The target was an HNH endonuclease signature motif containing protein from Glycomyces, or possibly one domain of it.

Target sequence: MDNSGKQPMVLELRLTRDLKKRDFRRKARALAALGRDGKLVKTKPPPRGNPVKKYRKDTVKRIKERYKDNPALMKKMLKKFDSGTSGADPRGVTKRDQYMEPDHIHELQLGGADKADNLMWLDSRTNRLLGGDIKVALNGVPEGTPIIVRIVE

Starting minibinder sequence: MKEKVEDIADEFYDEVMDLLINFEGDFKDLKKELKAKIKKLESKLEKVDSDDIDRIKTVKSYGKEVEEILEESKPERDFPQRIFDALDEFDD

In silico complex, binder last:
Amino acid sequence: MDNSGKQPMVLELRLTRDLKKRDFRRKARALAALGRDGKLVKTKPPPRGNPVKKYRKDTVKRIKERYKDNPALMKKMLKKFDSGTSGADPRGVTKRDQYMEPDHIHELQLGGADKADNLMWLDSRTNRLLGGDIKVALNGVPEGTPIIVRIVE
Amino acid sequence: MKEKVEDIADEFYDEVMDLLINFEGDFKDLKKELKAKIKKLESKLEKVDSDDIDRIKTVKSYGKEVEEILEESKPERDFPQRIFDALDEFDD
């Protein structure tokens, strides 16, 4: 069968000075690997359930239970993982630079599942900026379009 | 395609952090899982096709530091704080 009409779109992910380097690289490289494996396809995301909220809540609960006898460590971890809420910050809020957010390893709009095993913690600023860049880049791309990722540093 | 040294380093950082915050077992079992990640790191670095010998040595040292913390911490429940603090120093 001839698939010549299904050219992959190149999704370019660019490291900028506004992004945390390690978190950008991890996110971008995971997406690039998924693209090389043929797993990225422009997809209408399903309605979101609560797996992100549950993922955060479960992590916070585990931190509190595991480290209840080490209040200094508990406080330090909760500062990263139980602080700030999405949608609150405009850019440049220093408090946000210290926070983590659960993020989909395989983006929903690229075929990923809205499940806990597709979540990992990501720096909040990087999550928001990179997620916005991906959304903009995929705007108007037809569903079913195969995607490959190119990383620009 | 072979993994780059930085991919291996980032994976180690992420796996160790995930264990510290999400692993649902006692500290003895957590220690076993962390040792497994150290062995995974070492295995990948033996196979990495990279000319950056200094970076390979640096990433190897991350695994050695975690291993030393695991061996030295008394009582055993102390290693998570020491590892969490060490992770801030592994990259940047």

All structures and binding outcomes described here came from computation, and none was measured.

The first variant, D14N/G25S/L30W, was built on the starting design as template. Binder Asp14 had formed a salt bridge with target Arg26 and rested against Met120, while binder Gly25 made a backbone hydrogen bond to target Arg66, which binder Leu30 only grazed. The variant was far inferior by the score. No reliable binding mode emerged, so the loss could not be traced to any one change.

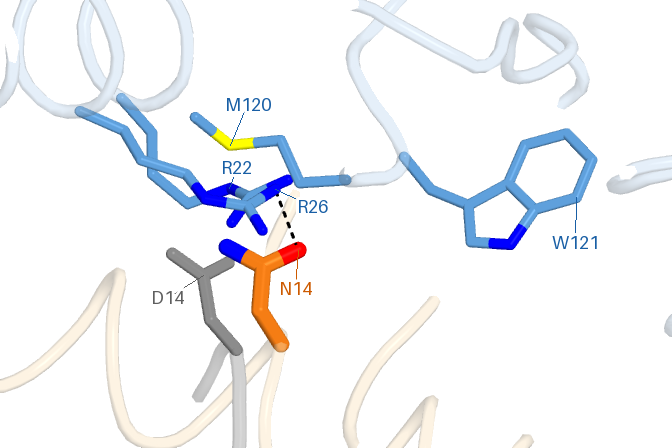
D14N near target Arg22, Arg26, Met120 and Trp121, with the old side chain in gray, the new one in orange and target residues in blue. The close-ups each come from a single predicted structure, whose polar contacts are dashed; the text goes by what most predictions agree on, which may be fewer bonds.

In E6R/E24L/F84R, the replaced residues had lain at the edge of target Arg25 and Arg29 (Glu6), paired with Arg62 (Glu24), and packed against Leu73, Lys76, Met77 and Lys80 (Phe84). The changes were predicted to destabilize the complex severely, and the binder's placement became uncertain. Trading acids and an aromatic ring for added positive charge probably suited this basic surface poorly.

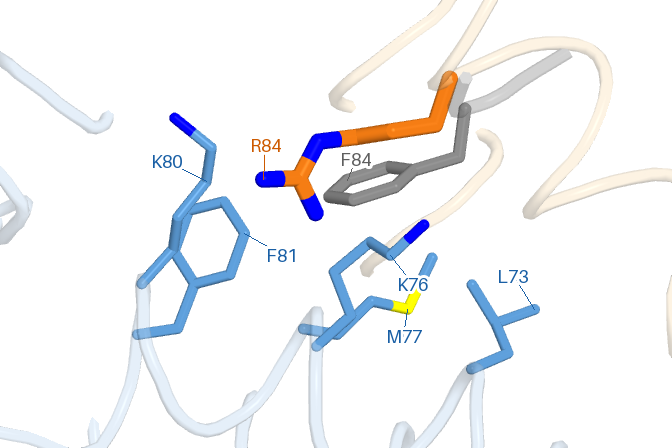
F84R near target Leu73, Lys76, Met77, Lys80 and Phe81, with the variant laid onto the template's pose.

E6W/D26K/F84W altered the same Glu6 and Phe84, together with binder Asp26, which had brushed target Arg66. By the score it was inferior to the template, and it lacked a dependable pose. The larger ring at position 84 may have fitted badly, although the lost acids offered another explanation.

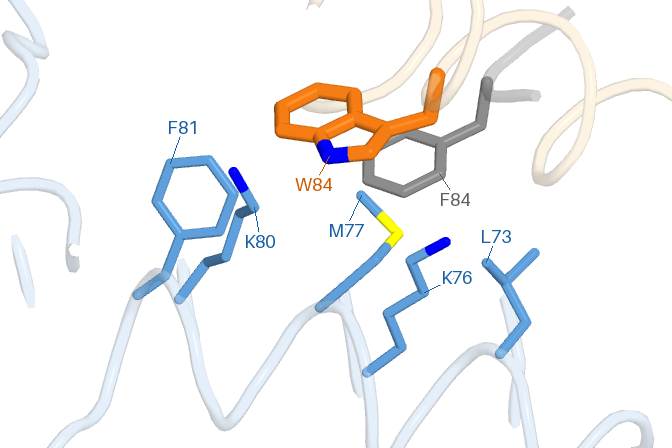
F84W beside target Leu73, Lys76, Met77, Lys80 and Phe81.

The single change D14I replaced the aspartate that contacted target Arg26 and Met120. Predicted stability was essentially unchanged. Isoleucine packed against Arg26, suggesting that nonpolar contact with the arginine could substitute for the salt bridge.

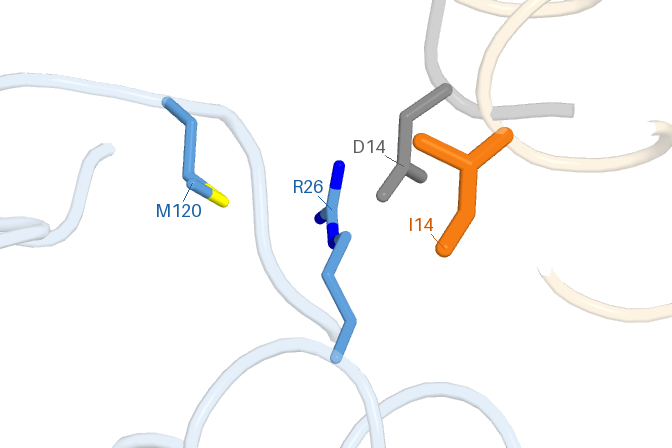
D14I beside target Arg26 and Met120.

D10S/L20W/D91N affected Asp10, a salt-bridge partner of target Arg29, and Leu20 and Asp91, which made backbone hydrogen bonds to target Tyr67 and Arg22, respectively. A large destabilization was predicted, with no trustworthy pose. Crowding by the tryptophan or the removal of two negative charges could have been responsible.

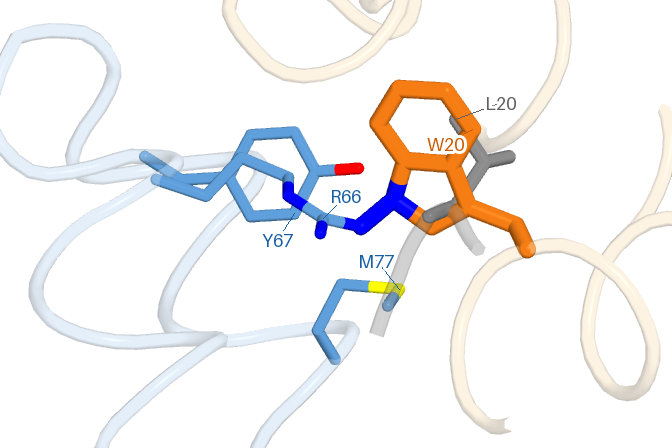
L20W among target Arg66, Tyr67 and Met77.

L19A shortened a residue in the binder's first helix that had no persistent target contact. It proved superior by the score and became the template. Alanine made no steady contact either, but binder Phe23 now packed against target Arg66, while the Glu24 salt bridge and Gly25 hydrogen bond disappeared. The benefit was presumably indirect, perhaps a resettling of the helix end and adjoining loop.

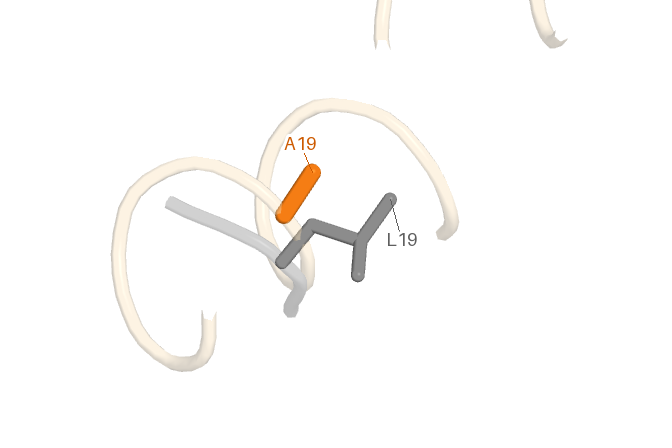
L19A, with no target residue close enough to be drawn.

Next came N22Q/F27L/F90W. Binder Asn22 had hydrogen-bonded and packed with target Arg62, binder Phe27 had leaned on target Tyr67, and Phe90 had no stable partner. Together the changes were predicted to stabilize the complex, and all were carried forward. Gln22 hydrogen-bonded to target Tyr55, whereas Leu27 and Trp90 made no lasting contact. Binder Ala19 and Leu20 gained backbone hydrogen bonds to target Arg66 as Phe23 lost its packing there, and binder Ile21 met target Trp121. The longer amide may have seated the helix end better, though its contribution was not isolated.

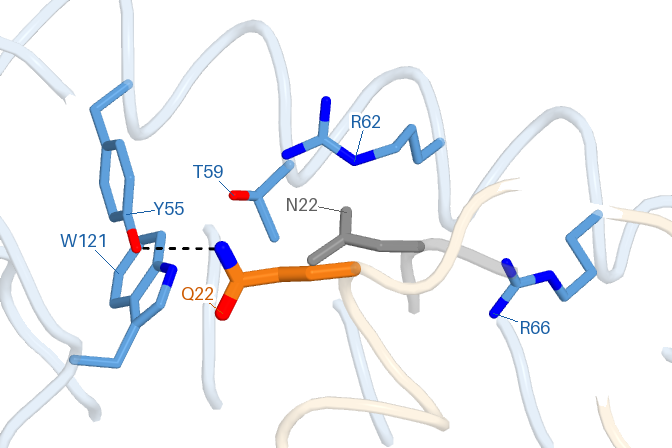
N22Q among target Tyr55, Thr59, Arg62, Arg66 and Trp121.

D10F removed an aspartate that by then bridged target Arg22, Arg25 and Arg29. The variant was comparable by the score, and the template stayed. The ring packed against all three arginines and Arg26, while binder Tyr13 gained a hydrogen bond to target Arg22. Aromatic rings can stack with arginine, which may have offset the lost charge pairing.

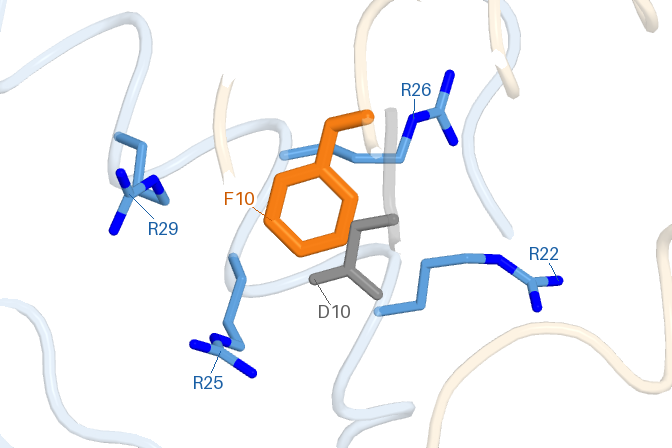
D10F facing target Arg22, Arg25, Arg26 and Arg29.

E3Y/E6A/D78F replaced three acids, of which only Glu6 approached the target, lightly touching Arg25 and Arg29. The score placed it far below the template. Ala6 skimmed Arg29, neither aromatic residue found a partner, and binder Asp7 lost its salt bridge to Arg29. These modest differences hardly explained so large a loss; weaker overall attraction to the basic target may have contributed.

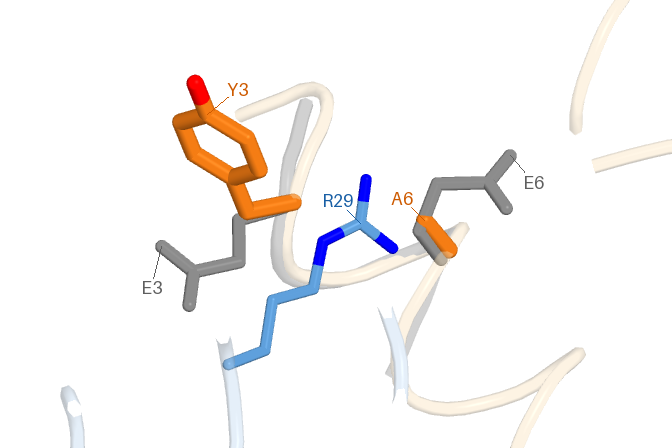
E6A and E3Y near target Arg29, with the old binder laid onto the new pose.

In D7E/R77D/Q81E, binder Asp7 had paired with target Arg29, binder Arg77 had grazed target Asp69 and Asn70, and binder Gln81 had packed against target Leu73. This combination was predicted to destabilize the complex. Glu81 kept Leu73 and added a salt bridge to target Lys76, but Glu7 and Asp77 made no steady contacts, and binder Phe84 lost Leu73. Extra negative charge was apparently not enough to compensate.

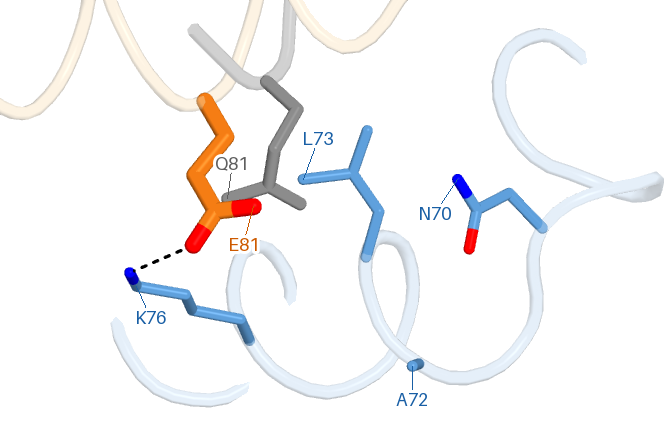
Q81E near target Asn70, Ala72, Leu73 and Lys76.

E6L/F23L/Q81L placed leucine at three binder positions: Glu6 on the fringe of the arginine cluster, Phe23 with its backbone hydrogen bond to target Arg66, and Gln81 against target Leu73. The result was markedly inferior by the score. Without a credible pose, the cause remained unresolved.

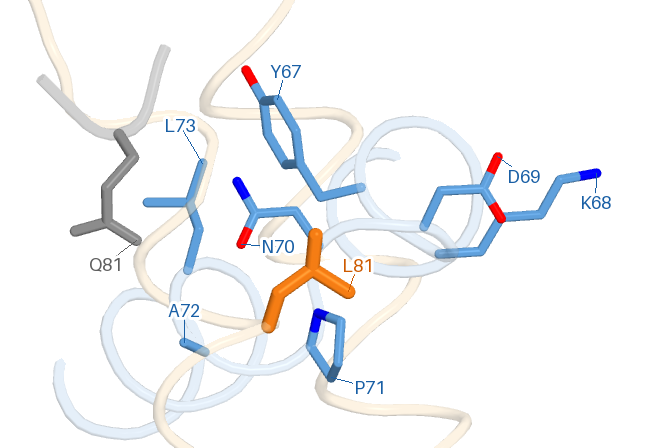
Q81L near the target segment from Tyr67 to Leu73, with the variant laid onto the template's pose.

E6Q/Q22F/R77W changed the lightly engaged Glu6 and Arg77 along with binder Gln22, the hydrogen-bond partner of target Tyr55. The predicted effect was destabilizing. Gln6 and Trp77 remained peripheral, and Phe22 packed against target Arg62 with a backbone hydrogen bond to it. The Tyr55 bond was gone, as were those from binder Ala19 and Leu20 to target Arg66, suggesting that the ring had shifted the helix end.

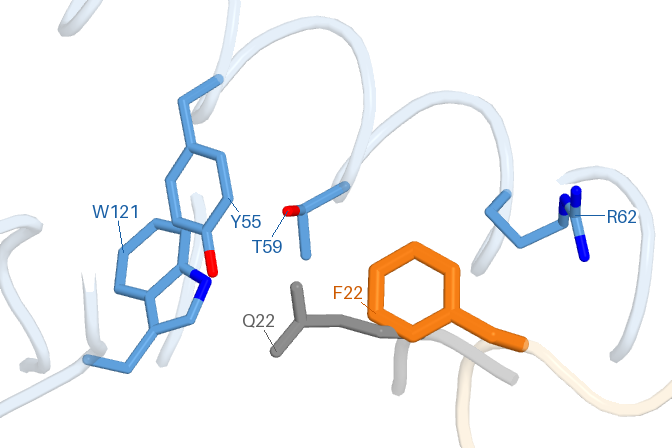
Q22F among target Tyr55, Thr59, Arg62 and Trp121.

E6D/Q22N/Q81A shortened three binder side chains that had contacted the target's arginine cluster, Tyr55 and Leu73, respectively. This variant was inferior by the score. Asp6 gained a salt bridge to target Arg25 and Ala81 still touched Leu73, but Asn22 bonded to target Arg62 instead of Tyr55, and binder Ile21 lost target Ile63. The result was consistent with a preference for glutamine's longer reach at position 22, without proving it.

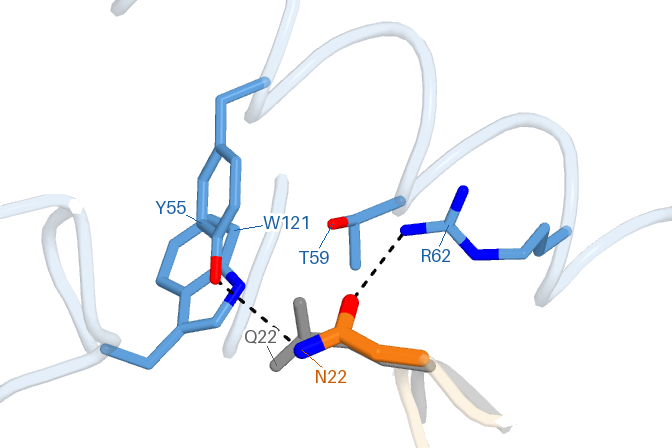
Q22N among target Tyr55, Thr59, Arg62 and Trp121.

D7A/D14N/F23V removed the binder aspartates paired with target Arg29 and Arg26, and replaced the phenylalanine whose backbone bonded to Arg66. The complex was predicted to be strongly destabilized, and no convincing pose remained. Since D14I had been tolerated, loss of the Asp14 charge alone was an unlikely explanation.

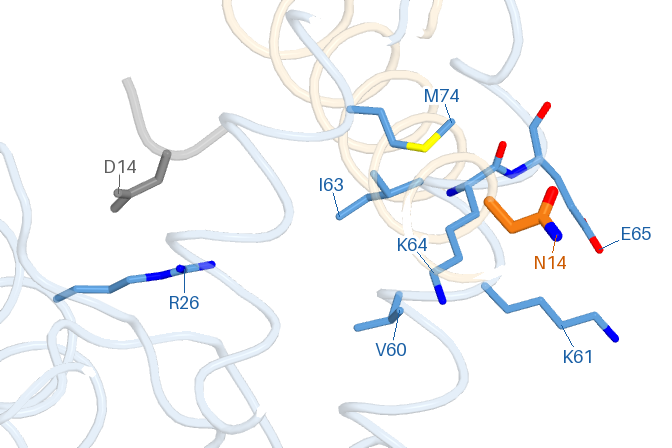
D14N with the variant laid onto the template's pose, showing target Arg26, Val60, Lys61, Ile63, Lys64, Glu65 and Met74.

D7E/I21V/D88L involved the Asp7 salt bridge to target Arg29, the packing of binder Ile21 against target Thr59, Ile63, Met77, Phe81 and Trp121, and the slight contact of binder Asp88 with target Lys76. It was superior by the score and was adopted as the template. Glu7 packed against Arg29, Val21 retained only Phe81, Leu88 had no steady partner, and binder Gln22 gained contact with Trp121. The mostly reduced contacts did not explain the improvement. D7E had also appeared in an inferior variant, so its own effect was unclear.

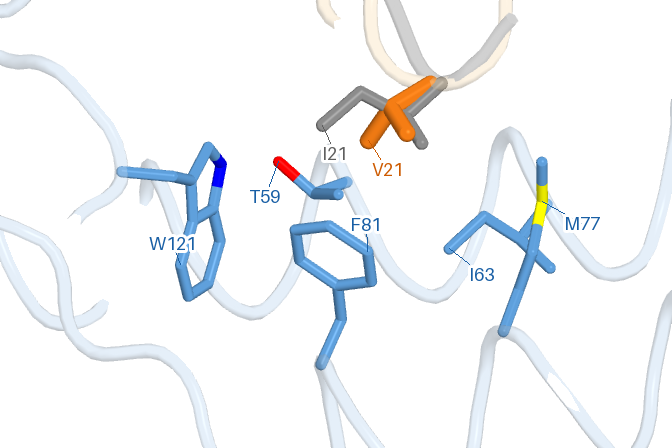
I21V among target Thr59, Ile63, Met77, Phe81 and Trp121.

In A9D/E24P/R77G, Ala9 had made no steady contact, Glu24 had again been paired with target Arg62, and binder Arg77 had brushed target Asp69 and Asn70. The changes were predicted to stabilize the complex and entered the template. Asp9 formed a salt bridge with target Arg22, and binder Asp91 gained bridges to target Lys20 and Arg22, while Pro24 and Gly77 touched the target only lightly. Better charge pairing and a loop stiffened by proline were both plausible contributors.

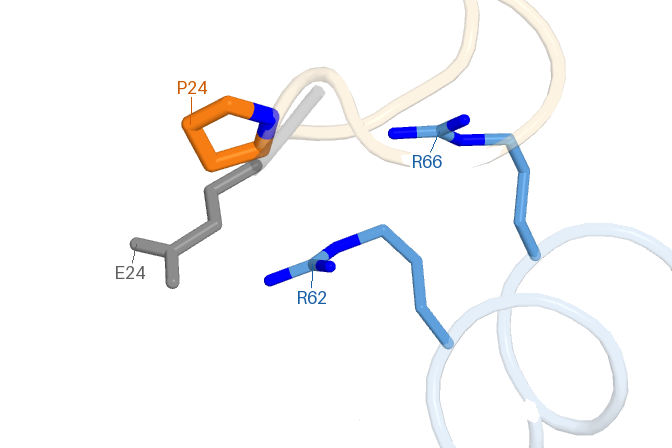
E24P near target Arg62 and Arg66.

E6S/F23W/Q81L replaced Glu6, now paired with target Arg25, along with binder Phe23 at target Arg66 and binder Gln81 at target Leu73. By the score it was greatly inferior. Trp23 added packing against Arg66 and Leu81 reached target Lys76, but Ser6 formed no salt bridge. Binder Asp18 lost its pairing with target Arg26, and binder Arg55 came close to the like-charged target Arg25. Poorer electrostatics may have outweighed the added packing.

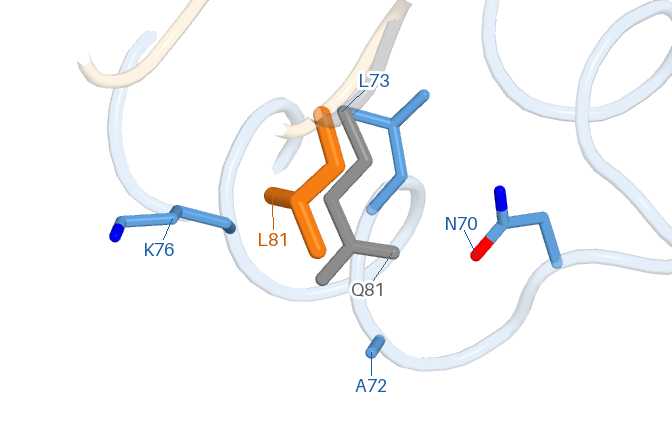
Q81L near target Asn70, Ala72, Leu73 and Lys76.

The best design therefore combined L19A, N22Q/F27L/F90W, D7E/I21V/D88L and A9D/E24P/R77G. It was far superior to the starting design by the score, and its interface was modelled with confidence.

Final sequence: MKEKVEEIDDEFYDEVMDALVQFPGDLKDLKKELKAKIKKLESKLEKVDSDDIDRIKTVKSYGKEVEEILEESKPEGDFPQRIFDALLEWDD

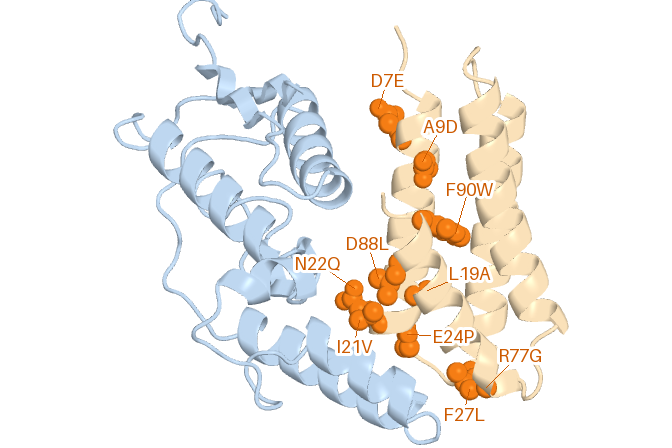
The final complex, with the target in pale blue, the binder in pale orange and side chains that differ from the start as orange spheres.

Overall, the predictions favored an acidic binder face against target Lys20, Arg22, Arg25, Arg26 and Arg29, supplied by Glu6, Glu7, Asp9, Asp10, Asp14, Asp18 and Asp91, with Tyr13 packing alongside. Individually, positions 10 and 14 also accepted nonpolar residues that lay against the arginines. At the end of the first helix, the preferred arrangement had a small residue at 19, valine at 21 against target Phe81, and glutamine at 22 reaching target Tyr55 and Trp121. Backbone hydrogen bonds from binder positions 19, 20, 23 and 25 held target Arg66. On the fourth helix, binder Pro80, Gln81 and Phe84 covered target Tyr67, Leu73, Lys76 and Met77, and Asp85 paired with Lys76.

The predictions disfavored removing several acids at once or adding positive charge opposite the target's basic residues. Every variant that replaced binder Glu6, Phe23, Gln22, Gln81 or Phe84 was also inferior, although each carried other changes, so these positions warranted caution without being shown to be individually essential.